A binder for this site has to satisfy two kinds of chemistry at once. The target, a DUF4442 domain-containing protein from Nitrospirota, presents the edge of a β-strand, whose backbone needs hydrogen-bond partners, beside a helix where greasy and charged side chains lie close together. The candidate is a 71-residue minibinder. All structures and effects described here are computed, with outcomes judged from interface scores, and none was measured at the bench.

Target sequence: MKLPFNKILLIKPSDLPDTILMLEDSVRYQNHLGTVHASAQYALAEASSGEILERNFGDWNGAYFPVVRRVEVKYKNPAKGRLFSTGFIDADKAEKAKKELSEKGRTLVDVIVKIVDKGKNITLECSFTWFIAKAKK

Starting binder: RFVWFELKVIIDIDPPPESDGGRYRVTVTIEDSDGNTVTVTADFDGPNVTPGTLSLLLLLALLKFEERFFR

Predicted complex (target, then binder):
Amino acid sequence: MKLPFNKILLIKPSDLPDTILMLEDSVRYQNHLGTVHASAQYALAEASSGEILERNFGDWNGAYFPVVRRVEVKYKNPAKGRLFSTGFIDADKAEKAKKELSEKGRTLVDVIVKIVDKGKNITLECSFTWFIAKAKK
Amino acid sequence: RFVWFELKVIIDIDPPPESDGGRYRVTVTIEDSDGNTVTVTADFDGPNVTPGTLSLLLLLALLKFEERFFR
Repeated sequence: MKLPFNKILLIKPSDLPDTILMLEDSVRYQNHLGTVHASAQYALAEASSGEILERNFGDWNGAYFPVVRRVEVKYKNPAKGRLFSTGFIDADKAEKAKKELSEKGRTLVDVIVKIVDKGKNITLECSFTWFIAKAKK
Repeated sequence: RFVWFELKVIIDIDPPPESDGGRYRVTVTIEDSDGNTVTVTADFDGPNVTPGTLSLLLLLALLKFEERFFR
């Protein structure tokens, strides 16, 4: 999930332990209050959701077609400075989704993402519902 | 006095697009703690949801929300 759009927004692999991706601190992302714009935070979360999905389901080499079906986003605390993503798929639900995908050719799976600042304050909580199906042809 | 960090956003893609294309609708709804809402809907006919499509639609919805309630 290292898309050209993410590079334009300066989304990078994180160097902070137990985090996934990082959004660099830049005035380009700041709103009129000096905090990171809500759309930049979302972009970090979306990229992180894709990374988490790939880590749990692996490289499908075109055999499967994952798409976002629904996202629920809650902006929590003001976001300042560098931001870092964390997240996961519930292990039992990931196992069930893999079995369902293998047996029925399609599944839904939720990816949970949280965005934190350097002090570990949560700025954004997301739930991404991914639809995964066998690719046609 | 804008409070961006208390927003709730729902993004829905219906139906999920096929790997070889098809029609789908993306709906972005933003609601603040005061009950102010904005909804942006866009229809697509293409092979896949493109990278960044949801981020761009969310940006549009956020700008519309700001213009309507905070200008």

In the starting model, the binder's first strand pairs with the target's edge strand, with L7, V9, I11 and I13 hydrogen-bonded through the backbone to target Y75, V73, V71 and R69. The following loop runs past target F65, V67 and K136, while the binder's helix lays L54, L58, L59 and L62 against the region around target A38, S39 and Y42. Each mutant is compared with the parent, meaning the best design up to that point, and every substitution is in the binder. Both chains have an F5 and an F65, so watch which is meant.

F5H+D20N+L58I is predicted to bind worse than the starting design. Binder F5 rests against target N77 and P78, whereas the histidine only grazes Y75 and K76. Neutralizing binder D20 removes its salt bridge to target K136, and the bridge from binder D12 to target R70 also goes. I58 still meets target Y42 as the leucine does. Lost charge pairing is a plausible cause, but the three substitutions cannot be separated.

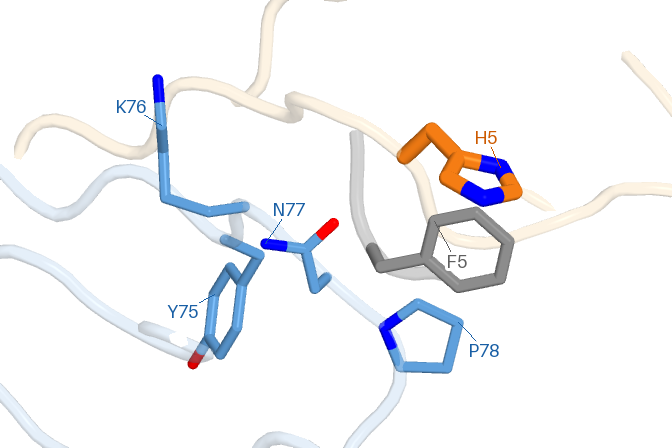
F5H near target Y75, K76, N77 and P78, with the old side chain in gray, the new one in orange and target residues in blue. Each close-up shows one of several predicted models, with close polar atoms joined by dashes; the description keeps to bonds found in a majority of the models.

P51Q outperforms the starting design in silico and becomes the parent. The proline, near the start of the binder's helix, touches only target L3. Glutamine extends along target L3, P4 and F5 and hydrogen-bonds to the backbone of that F5, something a proline side chain cannot do. Binder W4 also picks up target A38. The gain belongs to this one substitution, and probably reflects its longer reach and polar tip.

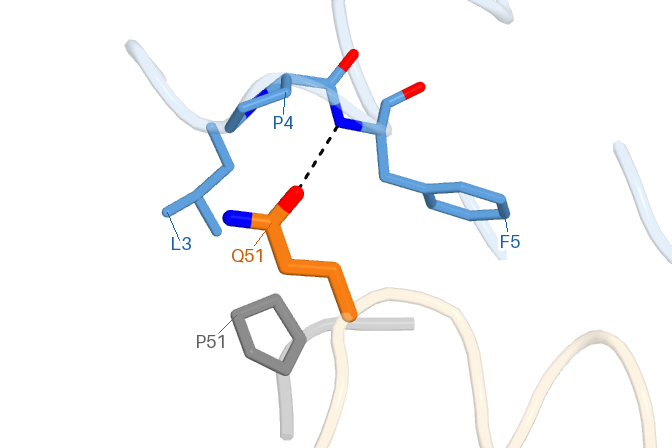
P51Q beside target L3, P4 and F5.

P47Q+L54Y+L62M is far inferior by the score. Binder P47 only brushes target F65, and the glutamine makes no lasting contact. Y54 keeps the leucine's partners, target Y42 and V68, and M62 reaches target A38 and Y75. Elsewhere, binder Q51 loses its packing against target F5, and S19 leaves target A135. The contacts hardly explain so large a drop, though a tyrosine may fit poorly into space that suits leucine.

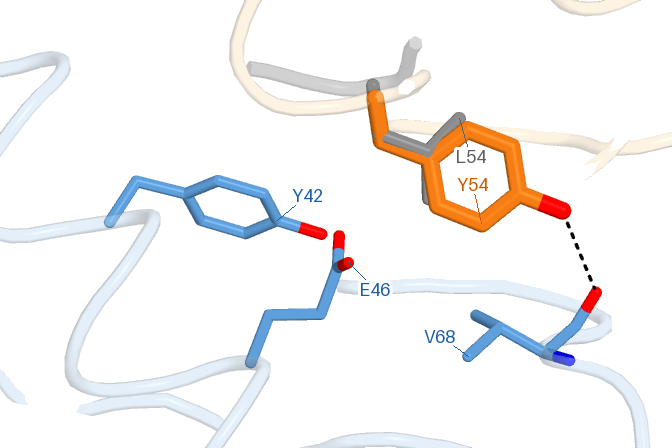
L54Y among target Y42, E46 and V68.

With S19D+Q51E+G52E, the binder is less likely to bind, by the model. D19 preserves the serine's contacts, including the hydrogen bond to the backbone of target K136, and E52 leans on target F5. E51, however, abandons target L3, P4 and F5 and settles by target E46. It makes a backbone hydrogen bond there but puts two negative charges close together, and I suspect this repulsion contributes.

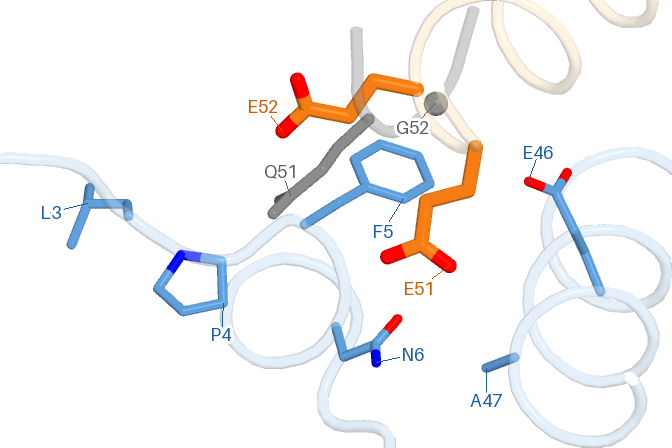
Q51E and G52E with target L3, P4, F5, N6, E46 and A47.

F5Y is level with the parent by the score and is not kept. The binder's phenylalanine lies against target K76, N77 and P78, while the tyrosine only skims Y75 and K76. Binder I10 gains target E72, and S55 loses target F5. Giving up the ring's packing at no apparent cost suggests that this loop contact contributes little.

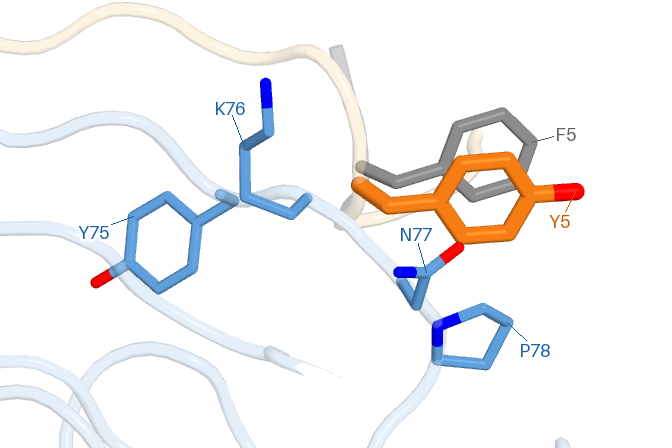
F5Y near target Y75, K76, N77 and P78.

I13K+L54Q+S55I is predicted to bind far worse. The model cannot place this binder reliably, so there are no new contacts to interpret. In the parent, I13 lies against target V68 and R69, L54 against target Y42 and V68, and S55 against target F5. Lysine would bring a positive charge toward target R69, and glutamine a polar group into a hydrophobic contact. Either could be damaging, as could the extra bulk at binder position 55.

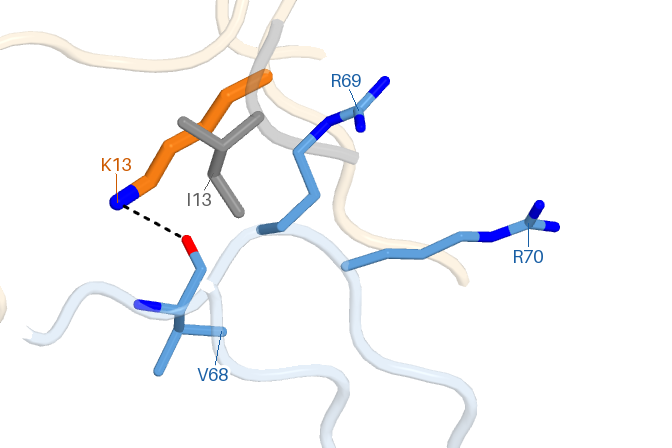
I13K with target V68, R69 and R70.

I13V+F65W is superior by the score and takes over as the parent. Valine keeps the isoleucine's packing with target V68 and R69 and its backbone bonding to R69, as befits another β-branched residue in a strand. Binder position 65 has no steady contact with the target as either phenylalanine or tryptophan. Binder I10 gains target E72 and binder D20 forms a salt bridge to target K136, while Q51 lets go of target L3. The benefit may be indirect, and neither substitution can claim it alone.

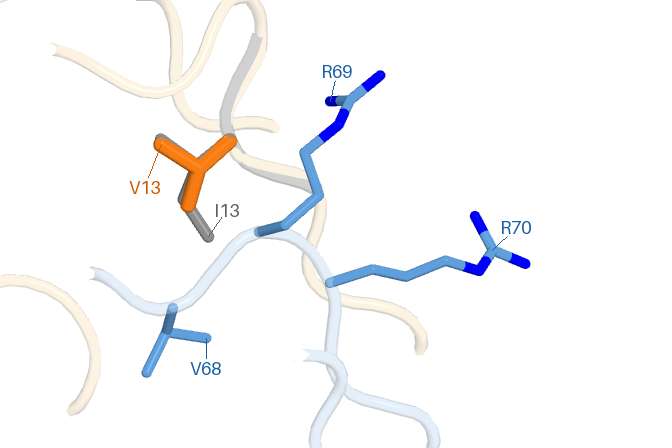
I13V with target V68, R69 and R70.

D12E+P17K underperforms in silico. Binder D12 forms salt bridges with both target R69 and R70, but the longer glutamate holds only R70. K17 gives up the proline's contact with target V67. Binder V13, D14 and P16 each lose an interaction with R69 as well. Keeping the charge does not keep the network in this mutant, perhaps because the carboxylate has moved or because the loop has lost a rigid residue.

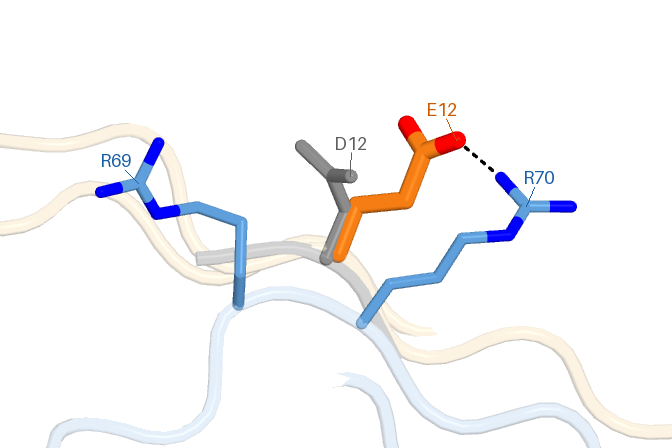
D12E facing target R69 and R70.

G52R is predicted to bind worse. The glycine, in the binder's helix, sits just within reach of target F5 and E46. One might expect arginine to pair with E46, yet it finds no stable partner, and the only gain is a backbone hydrogen bond from binder Q51 to that glutamate. The contacts leave the loss unexplained. Since glutamate here also came in an inferior mutant, a long charged side chain may simply be a poor fit.

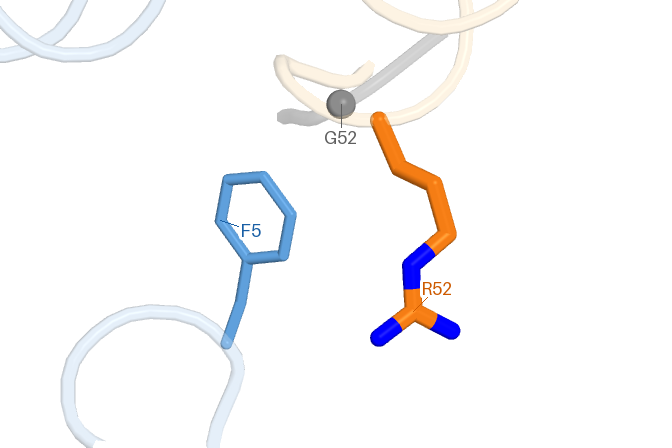
G52R next to target F5.

E6M+I11V+L54P is much less likely to bind, by the model. M6 touches target K76 but lacks the backbone hydrogen bond that binder E6 makes to target Y75. V11 stays paired with target V71 but no longer reaches Y42, and P54 keeps Y42 while losing V68. Binder V49 also comes off target V67. Shortening both hydrophobic side chains probably leaves the center of the interface underfilled, and proline may distort the binder's helix too.

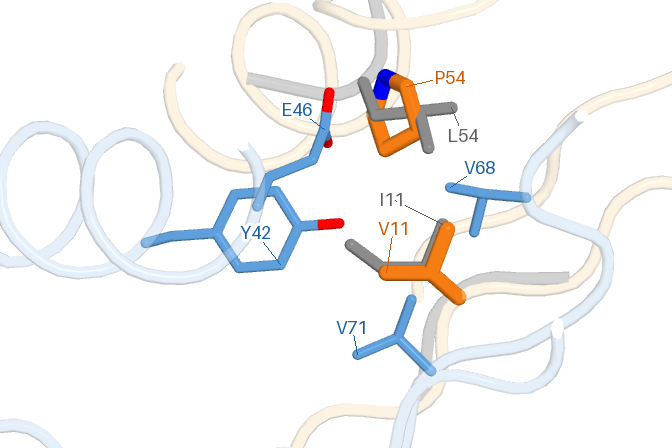
I11V and L54P with target Y42, E46, V68 and V71.

D12P underperforms by a wide margin in silico. The salt bridges to target R69 and R70 vanish, and the disturbance spreads along the binder: F5 loses target P78, V9 loses its packing with Y75, and V13 loses V68. Proline removes the charge, lacks a backbone NH and suits a regular strand poorly. This lone substitution shows that the position matters, although it cannot distinguish lost charge from a deformed backbone.

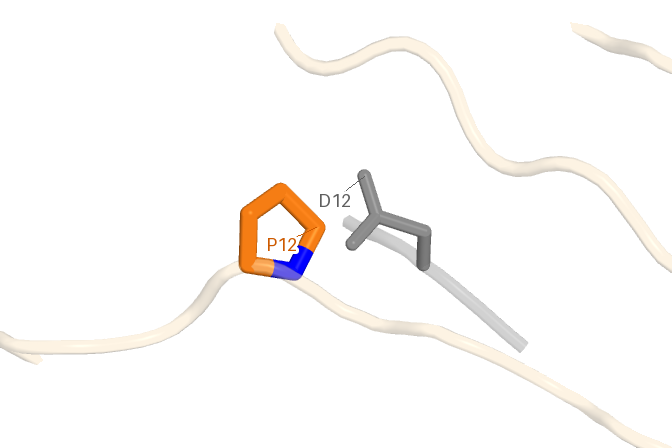
D12P, with the parent superposed on the mutant's pose and no target residue near enough to draw.

F2W+S19D+L59R is far inferior by the score. W2 just reaches target L33, and D19 again keeps the serine's contacts. R59 has only a glancing contact with target S39, where the leucine sits snugly. Binder F5 and I10 lose target P78 and E72, respectively. A charged residue on the helix's hydrophobic face is my first suspect, but S19D has now appeared in two inferior mutants and cannot be cleared.

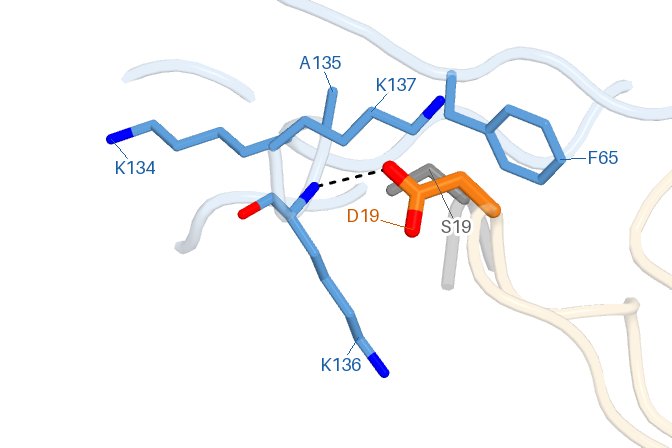
S19D with target F65, K134, A135, K136 and K137.

P16L+L58R is predicted to bind worse. Binder P16 nestles against target R69 and F131, and the leucine holds neither. R58 leaves target Y42, forms a salt bridge with E46, and touches V68 while hydrogen-bonding to its backbone. That sounds attractive, but the binder now sits in a different pose. The new polar contacts apparently do not compensate for the original packing.

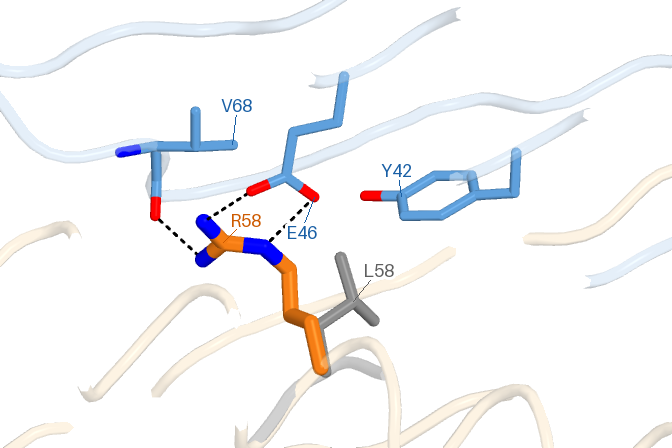
L58R with target Y42, E46 and V68, the parent superposed on the mutant's pose.

P16V+E18D is less likely to bind, by the model. Valine, like leucine, fails to keep the proline's contacts with target R69 and F131, and the shorter D18 loses the salt bridge to target K136. Binder D12 is released from target R69, P17 from V67 and S19 from target F65, although W4 gains target P78. Much of the loop disengages, which suggests that its shape and reach matter more than hydrophobicity or charge alone.

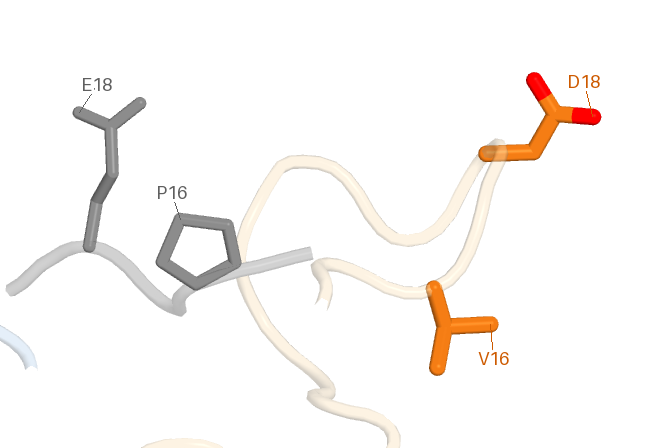
E18D and P16V, with the parent superposed on the mutant's pose and no target residue close enough to show.

F5Y+T50N+L56R outperforms the parent in silico and replaces it. Y5 gives up the phenylalanine's contacts with target K76, N77 and P78. N50 and R56, at positions that had no steady contact, lightly touch target E46 and target F5, respectively, and binder I10 loses target E72. These contacts do not account for the improvement. F5Y alone was neutral in an earlier parent, which hints at the other two substitutions without isolating either.

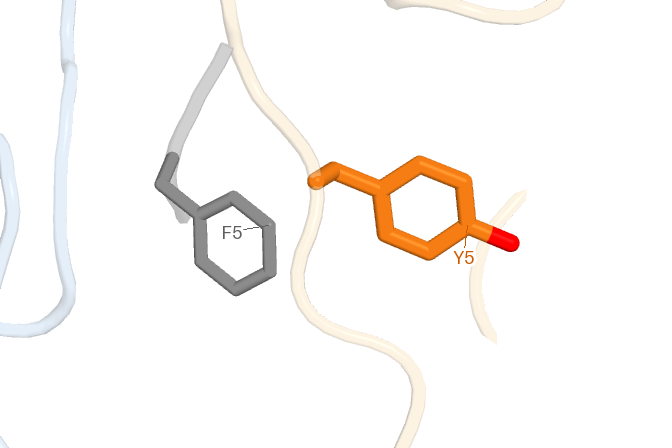
F5Y, with the parent superposed on the mutant's pose and no target residue within drawing range.

L7K+L54R is predicted to bind much worse. K7 retains both the backbone pairing and the side-chain contact with target Y75. R54 keeps target V68 but trades Y42 for a salt bridge to E46. Binder D12, V13 and D14 each lose a polar interaction with target R69, despite new contacts for binder F2, I10 and D20. As at position 58, an arginine reaches E46 in an inferior mutant, so that bridge seems a poor exchange for leucine against Y42.

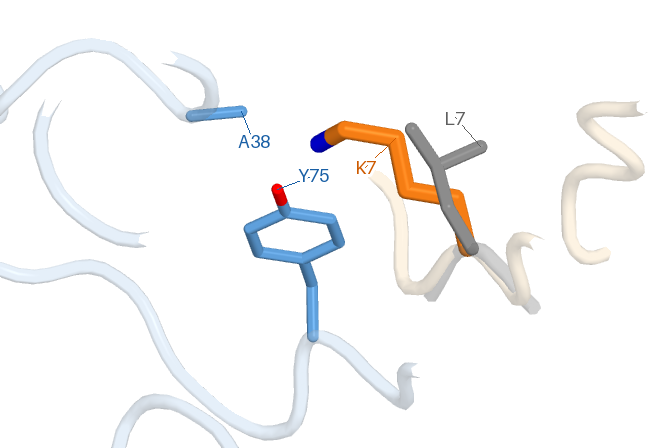
L7K beside target A38 and Y75.

P17G+P47E is far inferior by the score. In the parent these binder prolines rest on target V67 and target F65, respectively, and neither replacement keeps hold of the target. Binder P15 and Y24 pick up target R69 and V67, but D12, V13 and D14 again lose polar interactions with R69. Flexible glycine and charged glutamate are probably poor stand-ins for rigid, nonpolar rings on this hydrophobic patch.

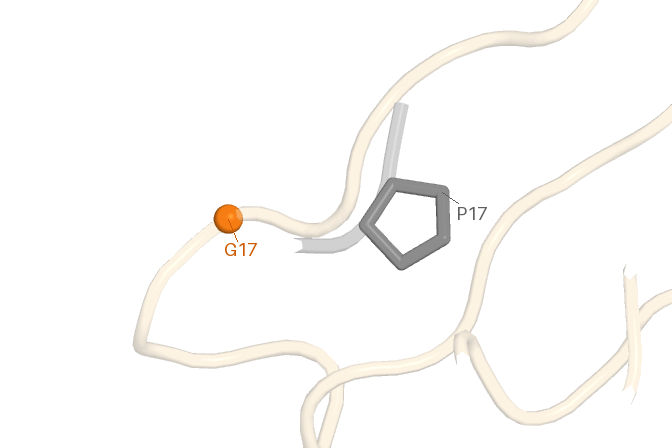
P17G, with the parent superposed on the mutant's pose and no target residue near enough to include.

The best design overall carries F5Y+I13V+T50N+P51Q+L56R+F65W. It is far superior to the start by the score, and its interface is modelled with confidence.

Final binder: RFVWYELKVIIDVDPPPESDGGRYRVTVTIEDSDGNTVTVTADFDGPNVNQGTLSRLLLLALLKWEERFFR

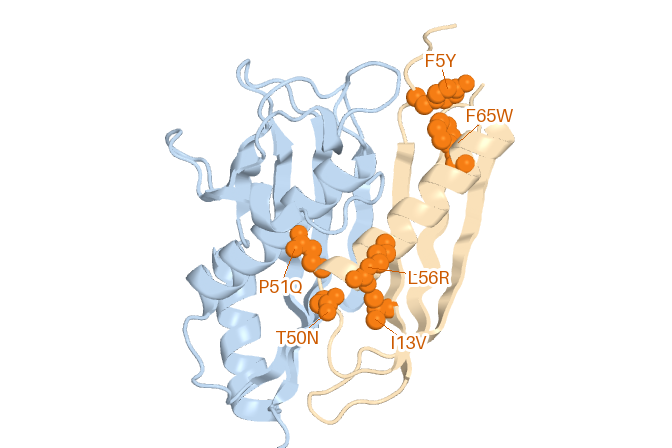
The final complex, with the target in pale blue, the binder in pale orange and the side chains that differ from the start as orange spheres.

The predictions favor a binder that pairs a strand with the target's edge from R69 to Y75, using hydrophobic side chains at binder positions 7, 9, 11 and 13. Isoleucine at 11 reaches target Y42, and valine suffices at 13. Aspartates at 12 and 14 meet target R69, with D12 also holding R70. In the loop, the model prefers prolines at 16, 17 and 47 against target F131, V67 and F65, and E18, S19 and D20 around target K136. On the helix it favors leucines at 54, 58, 59 and 62 over target A38, S39, Y42 and V68. Every mutant that replaced L54 fared far worse, though always alongside other substitutions.

At the margins, binder position 5 tolerates tyrosine, and glutamine at 51 helps, although its early contacts do not persist in the final model. The predictions argue against proline at 12, long charged side chains at 52, an acid close to target E46, and giving up leucine packing on Y42 for a salt bridge. Most of these preferences rest on combined substitutions, and all remain untested by experiment.